Researcher: The target is a phosphohydrolase from Bacillales: MKKWDGSAAVVIKEGRLLMVRAKGSSAWSIPSGGIEDNETAKAACCREVWEETGYRVKVESSLFVKKAVKENYDVTTYYFMCTYIGGTIRYHDPDGLIEEVDWKSKEQLHTIELLYPEDAEMLQELLSNEASLY

The starting minibinder is: MTKEELVRRLADDPEIREVMLEALEFVVSLHGADPDDEVFDKFEQLKERLAVARERKFAAEGLSPEESLAKLNRASMRFAVEIMRYLKANQ

Modelled complex:
């Protein structure tokens, strides 16, 4: 069984969750991608947000580690809670796979198609927790 | 609600409760600090210990590998949410 390790970023700002949609897909996910050689999961998290959205984030806390078996891979994904600290949206780059970047409201999160439906409840609850601050 | 009360609500297994409480105490001790890589590594080690304890319990319950993985992920996500709620409530 081969291994794939990745990071995923939960970025919440003003009651909205940062999400991306790949070219050719109707499904949305939080920014995520593979951890590179000699790279920490934390560093990969920030790099993937920058590559996919153009935003800079600070990792505030690790959330959990999701484990899955997909095709011929043991998949491990490190989820982080992050804070937006700067940057401007880059909708896509010439070599990128991302077609759209958006900040989804709590209500939108209930209606959009998710690439990873198993994450829905956690994301909804994290988003609700941040909304109650305001 | 105390950390002990929260952990008792989330798990019945004594080994799982012990590691959960240790993880929650660690996260609370970071209060407001910018965590460096060593802090993240320590938290990841605690979460790995928790995953091992959960996997052991689920194996003893006779769950298939697929069922065990799904249950592990759900429990981990629930704990993550409850940690965030606890931290917010105790700011």
């Amino acid at each position: 069984m081969k291994k794939w390790d990745g990071s995923a970023a939960v970025v919440i700002k003003e009651g909205r969750l940062l999400m991306v949609r790949a070219k050719g897909s109707s499904a949305w996910s939080i920014p995520s991608g593979g951890i590179e050689d000699n790279e920490t999961a934390k560093a990969a998290c920030c790099r993937e947000v920058w590559e996919e959205t153009g935003y800079r984030v600070k990792v505030e806390s690790s959330l959990f580690v999701k484990k899955a078996v997909k095709e011929n891979y043991d998949v491990t994904t490190y989820y982080f809670m992050c804070t937006y600290i700067g940057g401007t949206i880059r909708y896509h780059d010439p070599d990128g796979l991302i077609e759209e970047v958006d900040w989804k409201s709590k209500e939108q999160l209930h209606t959009i198609e998710l690439l990873y439906p198993e994450d829905a409840e956690m994301l909804q609850e994290l988003l609700s927790n941040e909304a109650s601050l305001y | 609600m105390t950390k002990e009360e929260l952990v008792r609500r989330l798990a019945d297994d004594p080994e799982i409760r012990e590691v959960m409480l240790e993880a929650l105490e660690f996260v609370v001790s970071l209060h407001g600090a910018d965590p460096d890589d060593e802090v993240f590594d320590k938290f990841e080690q605690l979460k790995e210990r928790l995953a091992v304890a959960r996997e052991r319990k689920f194996a003893a319950e006779g769950l298939s590998p697929e069922e065990s993985l799904a249950k592990l992920n759900r429990a981990s996500m629930r704990f993550a949410v409850e940690i965030m709620r606890y931290l917010k409530a105790n700011q």

Modeller: Every structure and change in binding here is computed, not measured.

Researcher: In binder helix 4, Met77 rests against target Phe64 and Met122, and Ala80 against target Leu63. Is Met77Phe/Ala80Leu likely to hurt the interaction?

Modeller: Yes, the predicted damage is large. Leu80 keeps its partner, but Phe77 leaves target Phe64 for Glu121 and Glu125, and binder Val81 and Met84 lose packing. The added bulk may displace the helix, though either substitution could be responsible.

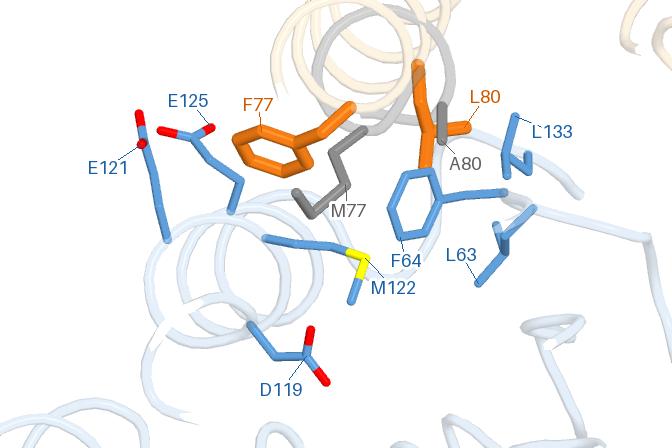
Met77Phe/Ala80Leu near target Leu63, Phe64 and Met122, with old side chains gray, new ones orange and target residues blue. Throughout, dashed lines are the polar contacts of just the one model drawn; the text follows the consensus of the predictions, so the two can differ.

Researcher: Arg17, in binder helix 2, has no lasting contact with the target. Is Arg17Gln predicted to make a weaker binder?

Modeller: Not weaker, just about equivalent in the model. Gln17 also stays clear of the target, which probably explains it.

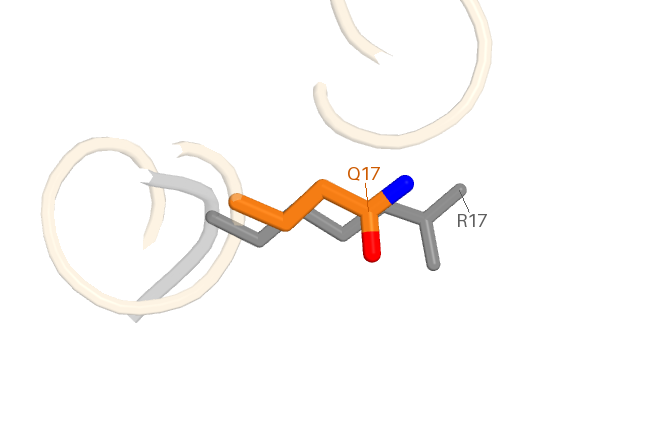
Arg17Gln, with no target residue near enough to draw.

Researcher: Glu48 in binder helix 3 forms a salt bridge with target Lys67, and Ser76 in helix 4 meets target Phe64. Is Glu48Tyr/Ser76Tyr expected to bind more tightly than the starting design?

Modeller: No, far less tightly, by prediction. The binder cannot be placed reliably, so its new contacts are unknown. Crowding by the rings or loss of the charge pair could contribute.

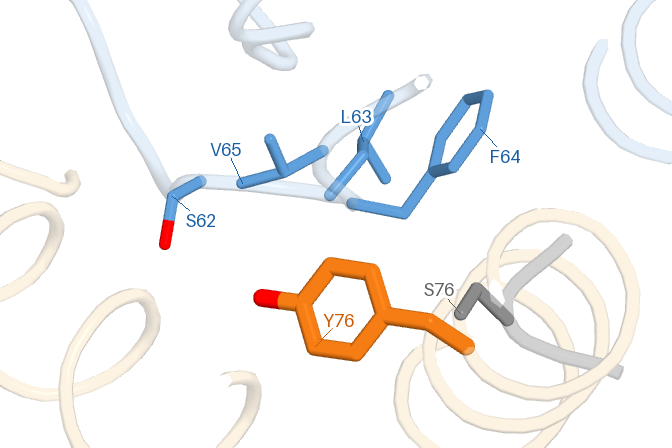
Ser76Tyr laid onto the earlier design's pose, near target Leu63, Phe64 and Val65.

Researcher: Arg85 in binder helix 4 pairs with target Glu125. Is Arg85Ala likely to hurt?

Modeller: No, predicted binding stays about the same. Ala85 only grazes target Asn129, and binder Lys88 loses its packing there. The salt bridge seems dispensable, but the starting design stays.

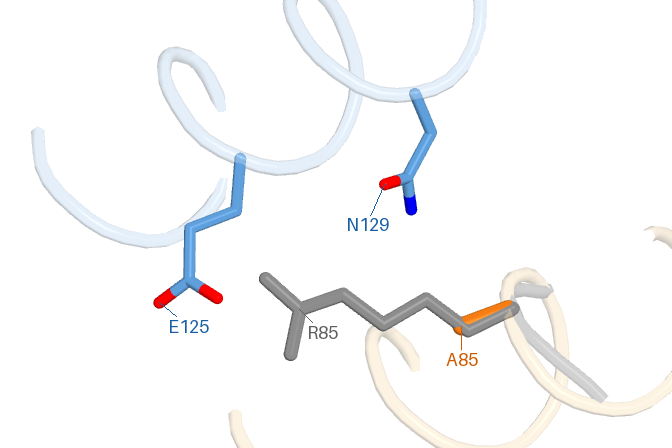
Arg85Ala beside target Glu125 and Asn129.

Researcher: Binder loop residue Asp36 has no steady partner, while Met77 touches target Phe64 and Met122, and Arg85 target Glu125. Would Asp36Glu/Met77Leu/Arg85Asn weaken predicted binding?

Modeller: Yes, it is modelled as much weaker. Leu77 loses target Phe64, Asn85 only brushes target Asn129, and binder Val81 loses hydrophobic contacts. Since Arg85 was dispensable, Leu77 is the main suspect, though it is not isolated here.

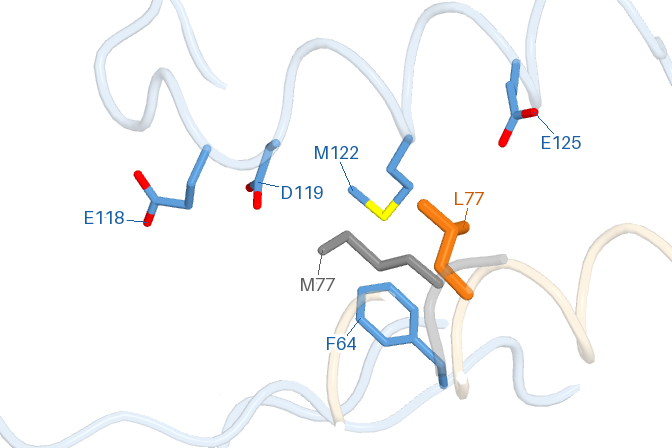
Met77Leu near target Phe64 and Met122.

Researcher: In binder helix 4, Leu72 grazes target Lys67, and Lys88 lies against target Asn129, hydrogen-bonding to its backbone. Is Leu72Pro/Lys88Arg predicted to bind more tightly than the best design so far?

Modeller: No, the prediction is far weaker binding, with no dependable placement. Proline lacks the backbone hydrogen a helix needs and may disrupt this one, although Arg88 could also contribute.

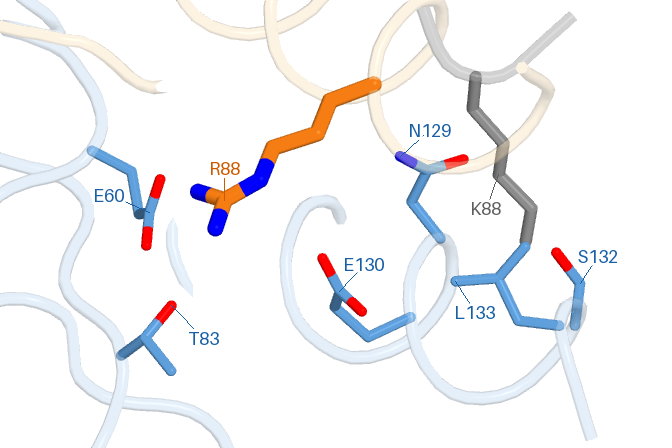
Lys88Arg laid onto the earlier design's pose, near target Asn129 and Leu133.

Researcher: In binder helix 3, Phe43 touches target Ser62, Lys47 hydrogen-bonds to it, and Glu48 pairs with target Lys67. Is Phe43Asp/Lys47Met/Glu48Met likely to harm the interaction?

Modeller: Yes, severely in the model. Asp43 bonds with target Lys42 and Ser62, Met47 reaches target Phe64 and Val65, and Met48 makes only glancing contact. The salt bridges from binder positions 34, 37 and 48 disappear, which may outweigh the gains.

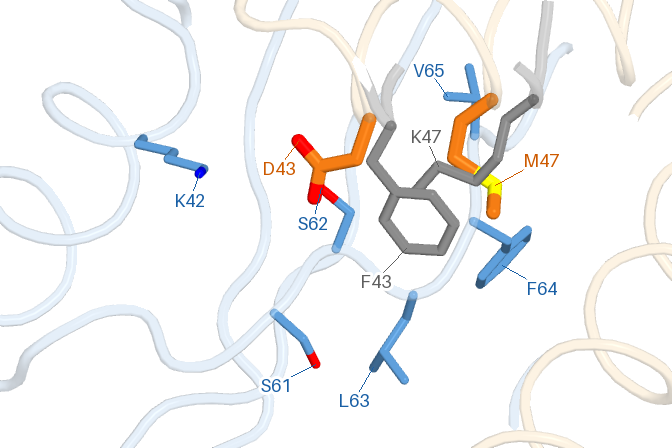
Lys47Met and Phe43Asp near target Lys42, Ser62, Phe64 and Val65.

Researcher: Back at binder Met77, against target Phe64 and Met122, is Met77Leu alone expected to give a weaker binder?

Modeller: Yes, a much weaker one is predicted. Leu77 keeps both partners, but binder Glu44 and Lys88 lose hydrogen bonds and Val81 leaves target Met122. Slender, flexible methionine apparently fits where branched leucine or a phenylalanine ring does not.

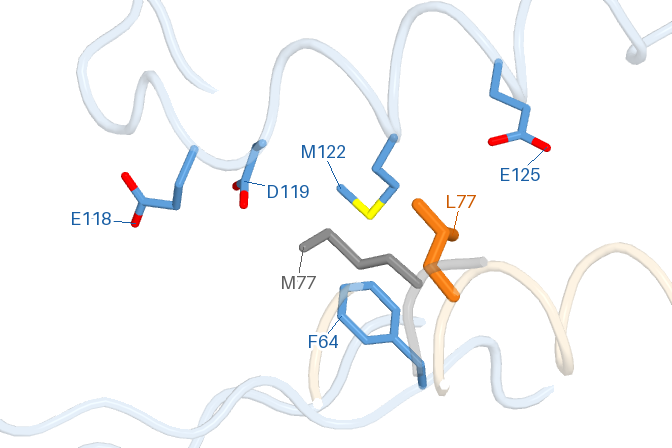
Met77Leu among target Phe64, Glu118, Asp119 and Met122.

Researcher: In binder helix 3, Phe40 covers target Lys42, Val59, Ser61 and Ser62, and Glu44 hydrogen-bonds to that Ser62. Binder Arg85 pairs with target Glu125. Does Phe40Tyr/Glu44Asp/Arg85His tighten predicted binding?

Modeller: No, it is modelled as less tight. Tyr40 keeps only target Lys42 and Val59, while Asp44 and His85 scarcely reach the target. The added hydroxyl may fit poorly, or aspartate may be too short to hold the hydrogen bond.

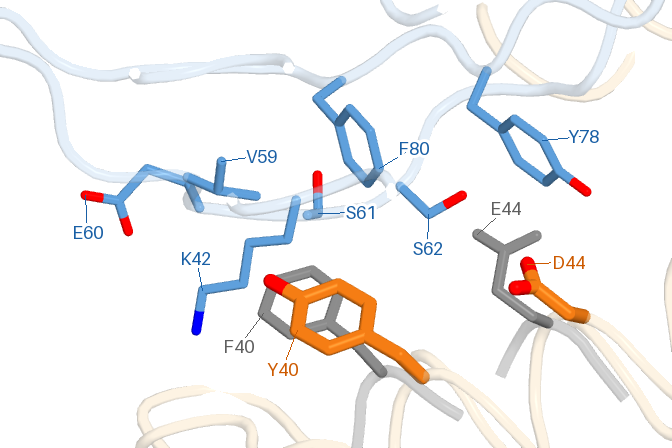
Phe40Tyr and Glu44Asp near target Lys42, Val59, Ser62 and Tyr78.

Researcher: Binder Leu72 only skims target Lys67. Is Leu72Tyr likely to hurt?

Modeller: No, the computed interaction is about unchanged. Tyr72 leans on target Lys67 and hydrogen-bonds to the backbone of target Val65. The contacts do not explain the lack of gain, and the starting design remains the best so far.

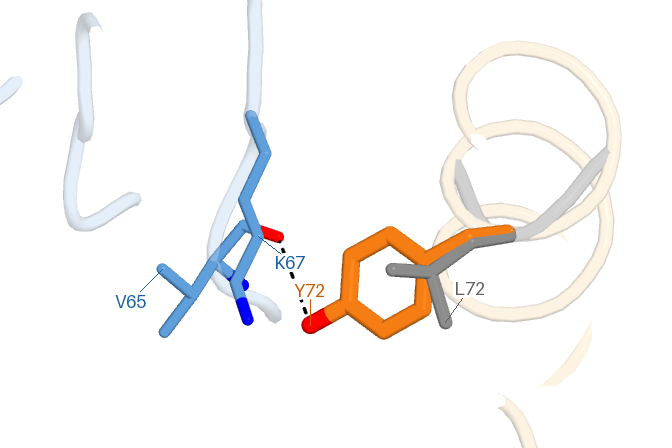
Leu72Tyr beside target Val65 and Lys67.

Researcher: Binder loop residue Asp34 forms a salt bridge with target Lys58, and binder Lys47 hydrogen-bonds to target Ser62. Would Asp34Glu/Lys47Gln weaken predicted binding?

Modeller: In fact, it is predicted to strengthen it, and both substitutions carry forward. Glu34 hardly reaches target Lys58, Gln47 settles against target Val65, and binder Glu44 moves from target Ser62 to Tyr78. Neutral glutamine may suit a target strand bearing Lys66 and Lys67, but the two effects cannot be separated.

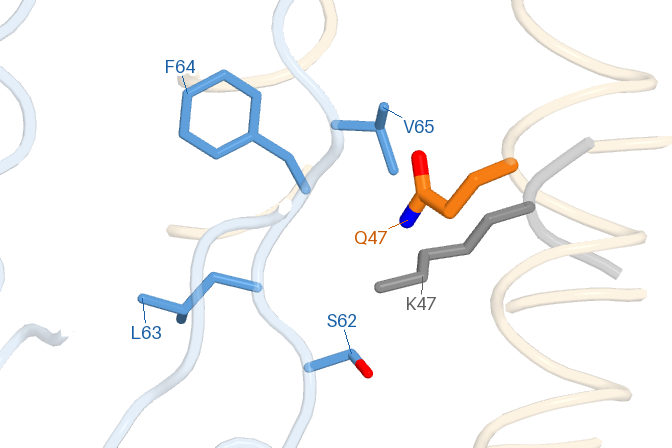
Lys47Gln beside target Ser62 through Val65.

Researcher: Binder Phe40 now touches target Lys42, Val59, Ser61 and Phe80. Is Phe40Ile expected to bind more tightly than the best design so far?

Modeller: Yes, more tightly in the prediction, so it is kept. Ile40 retains target Lys42 and Phe80, while in the adjoining binder loop Glu34 gains a salt bridge, and Pro35 a backbone hydrogen bond, to that lysine. A smaller hydrophobic side chain probably lets the loop approach.

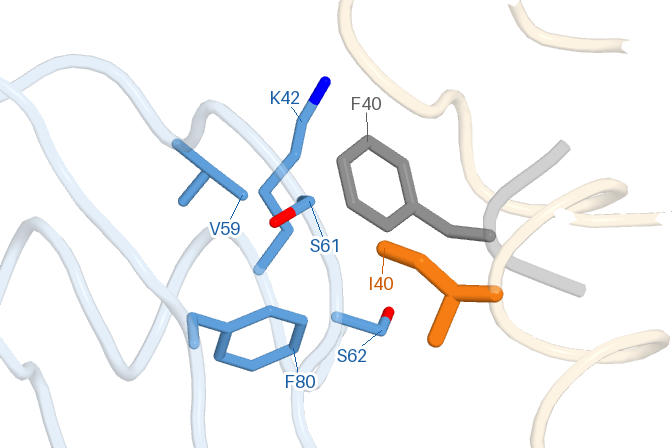
Phe40Ile near target Lys42, Val59 and Phe80.

Researcher: Binder Ala80 sits against target Leu63. Is Ala80Ser likely to harm the interaction?

Modeller: Yes, predicted binding falls. Ser80 keeps the contact and adds a hydrogen bond to that leucine's backbone, but binder Glu34, Pro35 and Phe43 lose some packing. Taking a hydroxyl out of water may cost more than the bond repays.

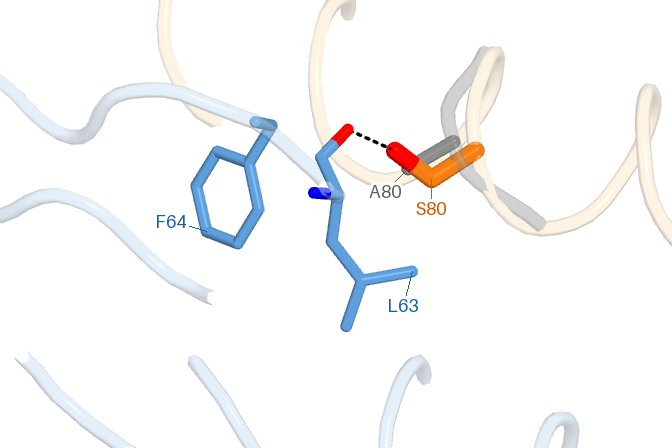
Ala80Ser beside target Leu63 and Phe64.

Researcher: On the binder, loop residue Ala33 grazes target Glu60, Ala51 in helix 3 has no steady partner, and Arg78 in helix 4 pairs with target Glu121 and Glu125. Is Ala33Ile/Ala51Lys/Arg78Glu predicted to be weaker?

Modeller: Not weaker, just roughly equivalent in the model, and it is not kept. Ile33 remains marginal, Glu78 disengages, and Lys51 touches target Lys67, which loses its bridge to binder Glu48. The contacts leave unclear why losing these charge pairs costs so little.

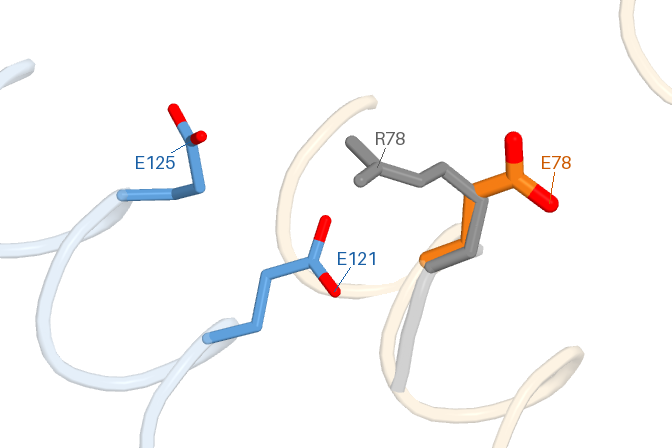
Arg78Glu near target Glu121 and Glu125.

Researcher: Binder Ala51 is still free, Ser76 meets target Phe64, and Arg85 bonds with target Glu125 and Asn129. Is Ala51Asp/Ser76Val/Arg85Ala expected to bind more tightly than the best design so far?

Modeller: Yes, tighter binding is predicted, and all three carry forward. Asp51 forms a salt bridge with target Lys67, Val76 rests on target Phe64, and Ala85 just brushes target Asn129. Binder Gln47 also gains a hydrogen bond to the backbone of target Val65. Arg85Ala alone was neutral earlier, so the gain plausibly comes from the new charge pair, the more hydrophobic valine, or both.

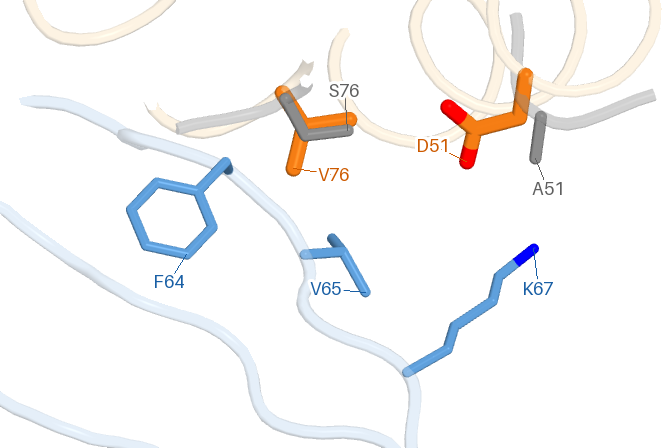
Ser76Val and Ala51Asp near target Phe64, Val65 and Lys67.

Researcher: In binder helix 3, Asp37 touches target Thr40, and Glu44 lies against target Tyr78 and hydrogen-bonds to it. Is Asp37Thr/Glu44Val likely to hurt?

Modeller: No, modelled binding is about the same, and neither is adopted. Thr37 makes only faint contact, while Val44 still meets target Tyr78. Packing there may matter more than the hydrogen bond.

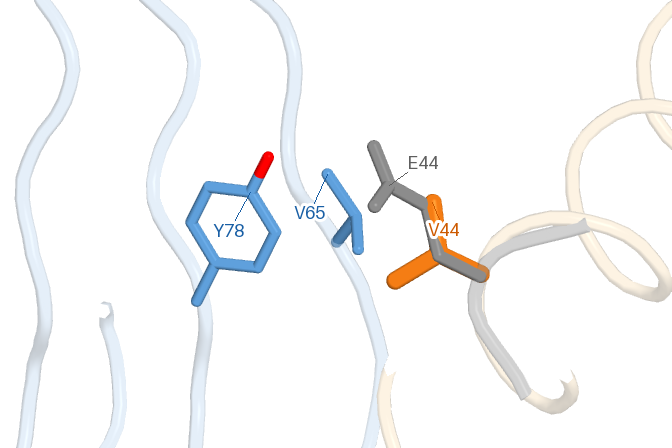
Glu44Val near target Val65 and Tyr78.

Researcher: In binder helix 4, Leu69 contacts target Lys67 and Ala68, and Ala80 target Leu63 and Phe64. Would Leu69Met/Ala80Leu weaken predicted binding?

Modeller: Yes, the predicted loss is large. Met69 adds target Val69 and Leu80 adds target Leu133, but binder Glu34 loses its salt bridge, and Pro35 and Asp37 lose packing. Leu80 may wedge the binder out of position, though it never appears alone.

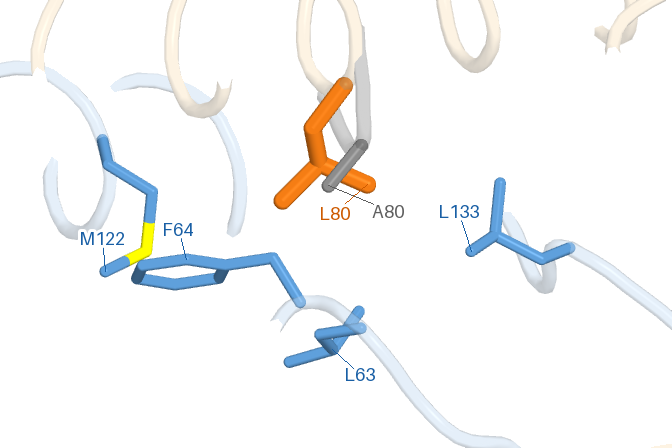
Ala80Leu near target Leu63, Phe64, Met122 and Leu133.

Researcher: Which design is best overall?

Modeller: The one carrying Asp34Glu/Phe40Ile/Lys47Gln/Ala51Asp/Ser76Val/Arg85Ala, which has a confidently modelled interface and is predicted to bind far better than the start: MTKEELVRRLADDPEIREVMLEALEFVVSLHGAEPDDEVIDKFEQLQERLDVARERKFAAEGLSPEESLAKLNRAVMRFAVEIMAYLKANQ

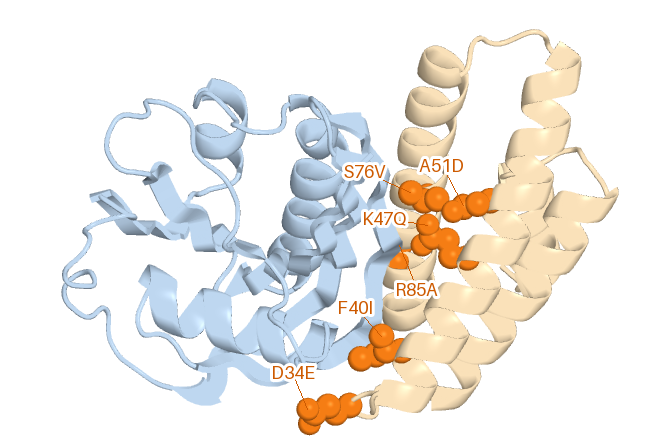
The final complex, with the target pale blue, the binder pale orange and side chains that differ from the start as orange spheres.

Researcher: What does this target want from a binder?

Modeller: The predictions favor a close-fitting hydrophobic face on binder helix 4, with Val76, Met77, Ala80, Val81 and Met84 covering target Leu63, Phe64, Met122 and Leu126. Single substitutions support flexible methionine at binder position 77, alanine over serine at 80, and isoleucine over phenylalanine at 40, beside target Lys42 and Phe80.

Around that core, they favor acidic residues at binder positions 34, 48 and 51 facing target Lys42 and Lys67, and amides at binder positions 47 and 73 bonding to the target strand's backbone. The support for binder Glu34, Gln47, Asp51 and Val76 comes only from combined substitutions, while the salt bridges from binder positions 78 and 85 appear optional.

They argue against leucine at binder position 77 and serine at 80 and, less directly, against leucine at 80, aromatic rings at 76 or 77, proline within helix 4, and replacing Phe43, Lys47 and Glu48 together with an aspartate and two methionines.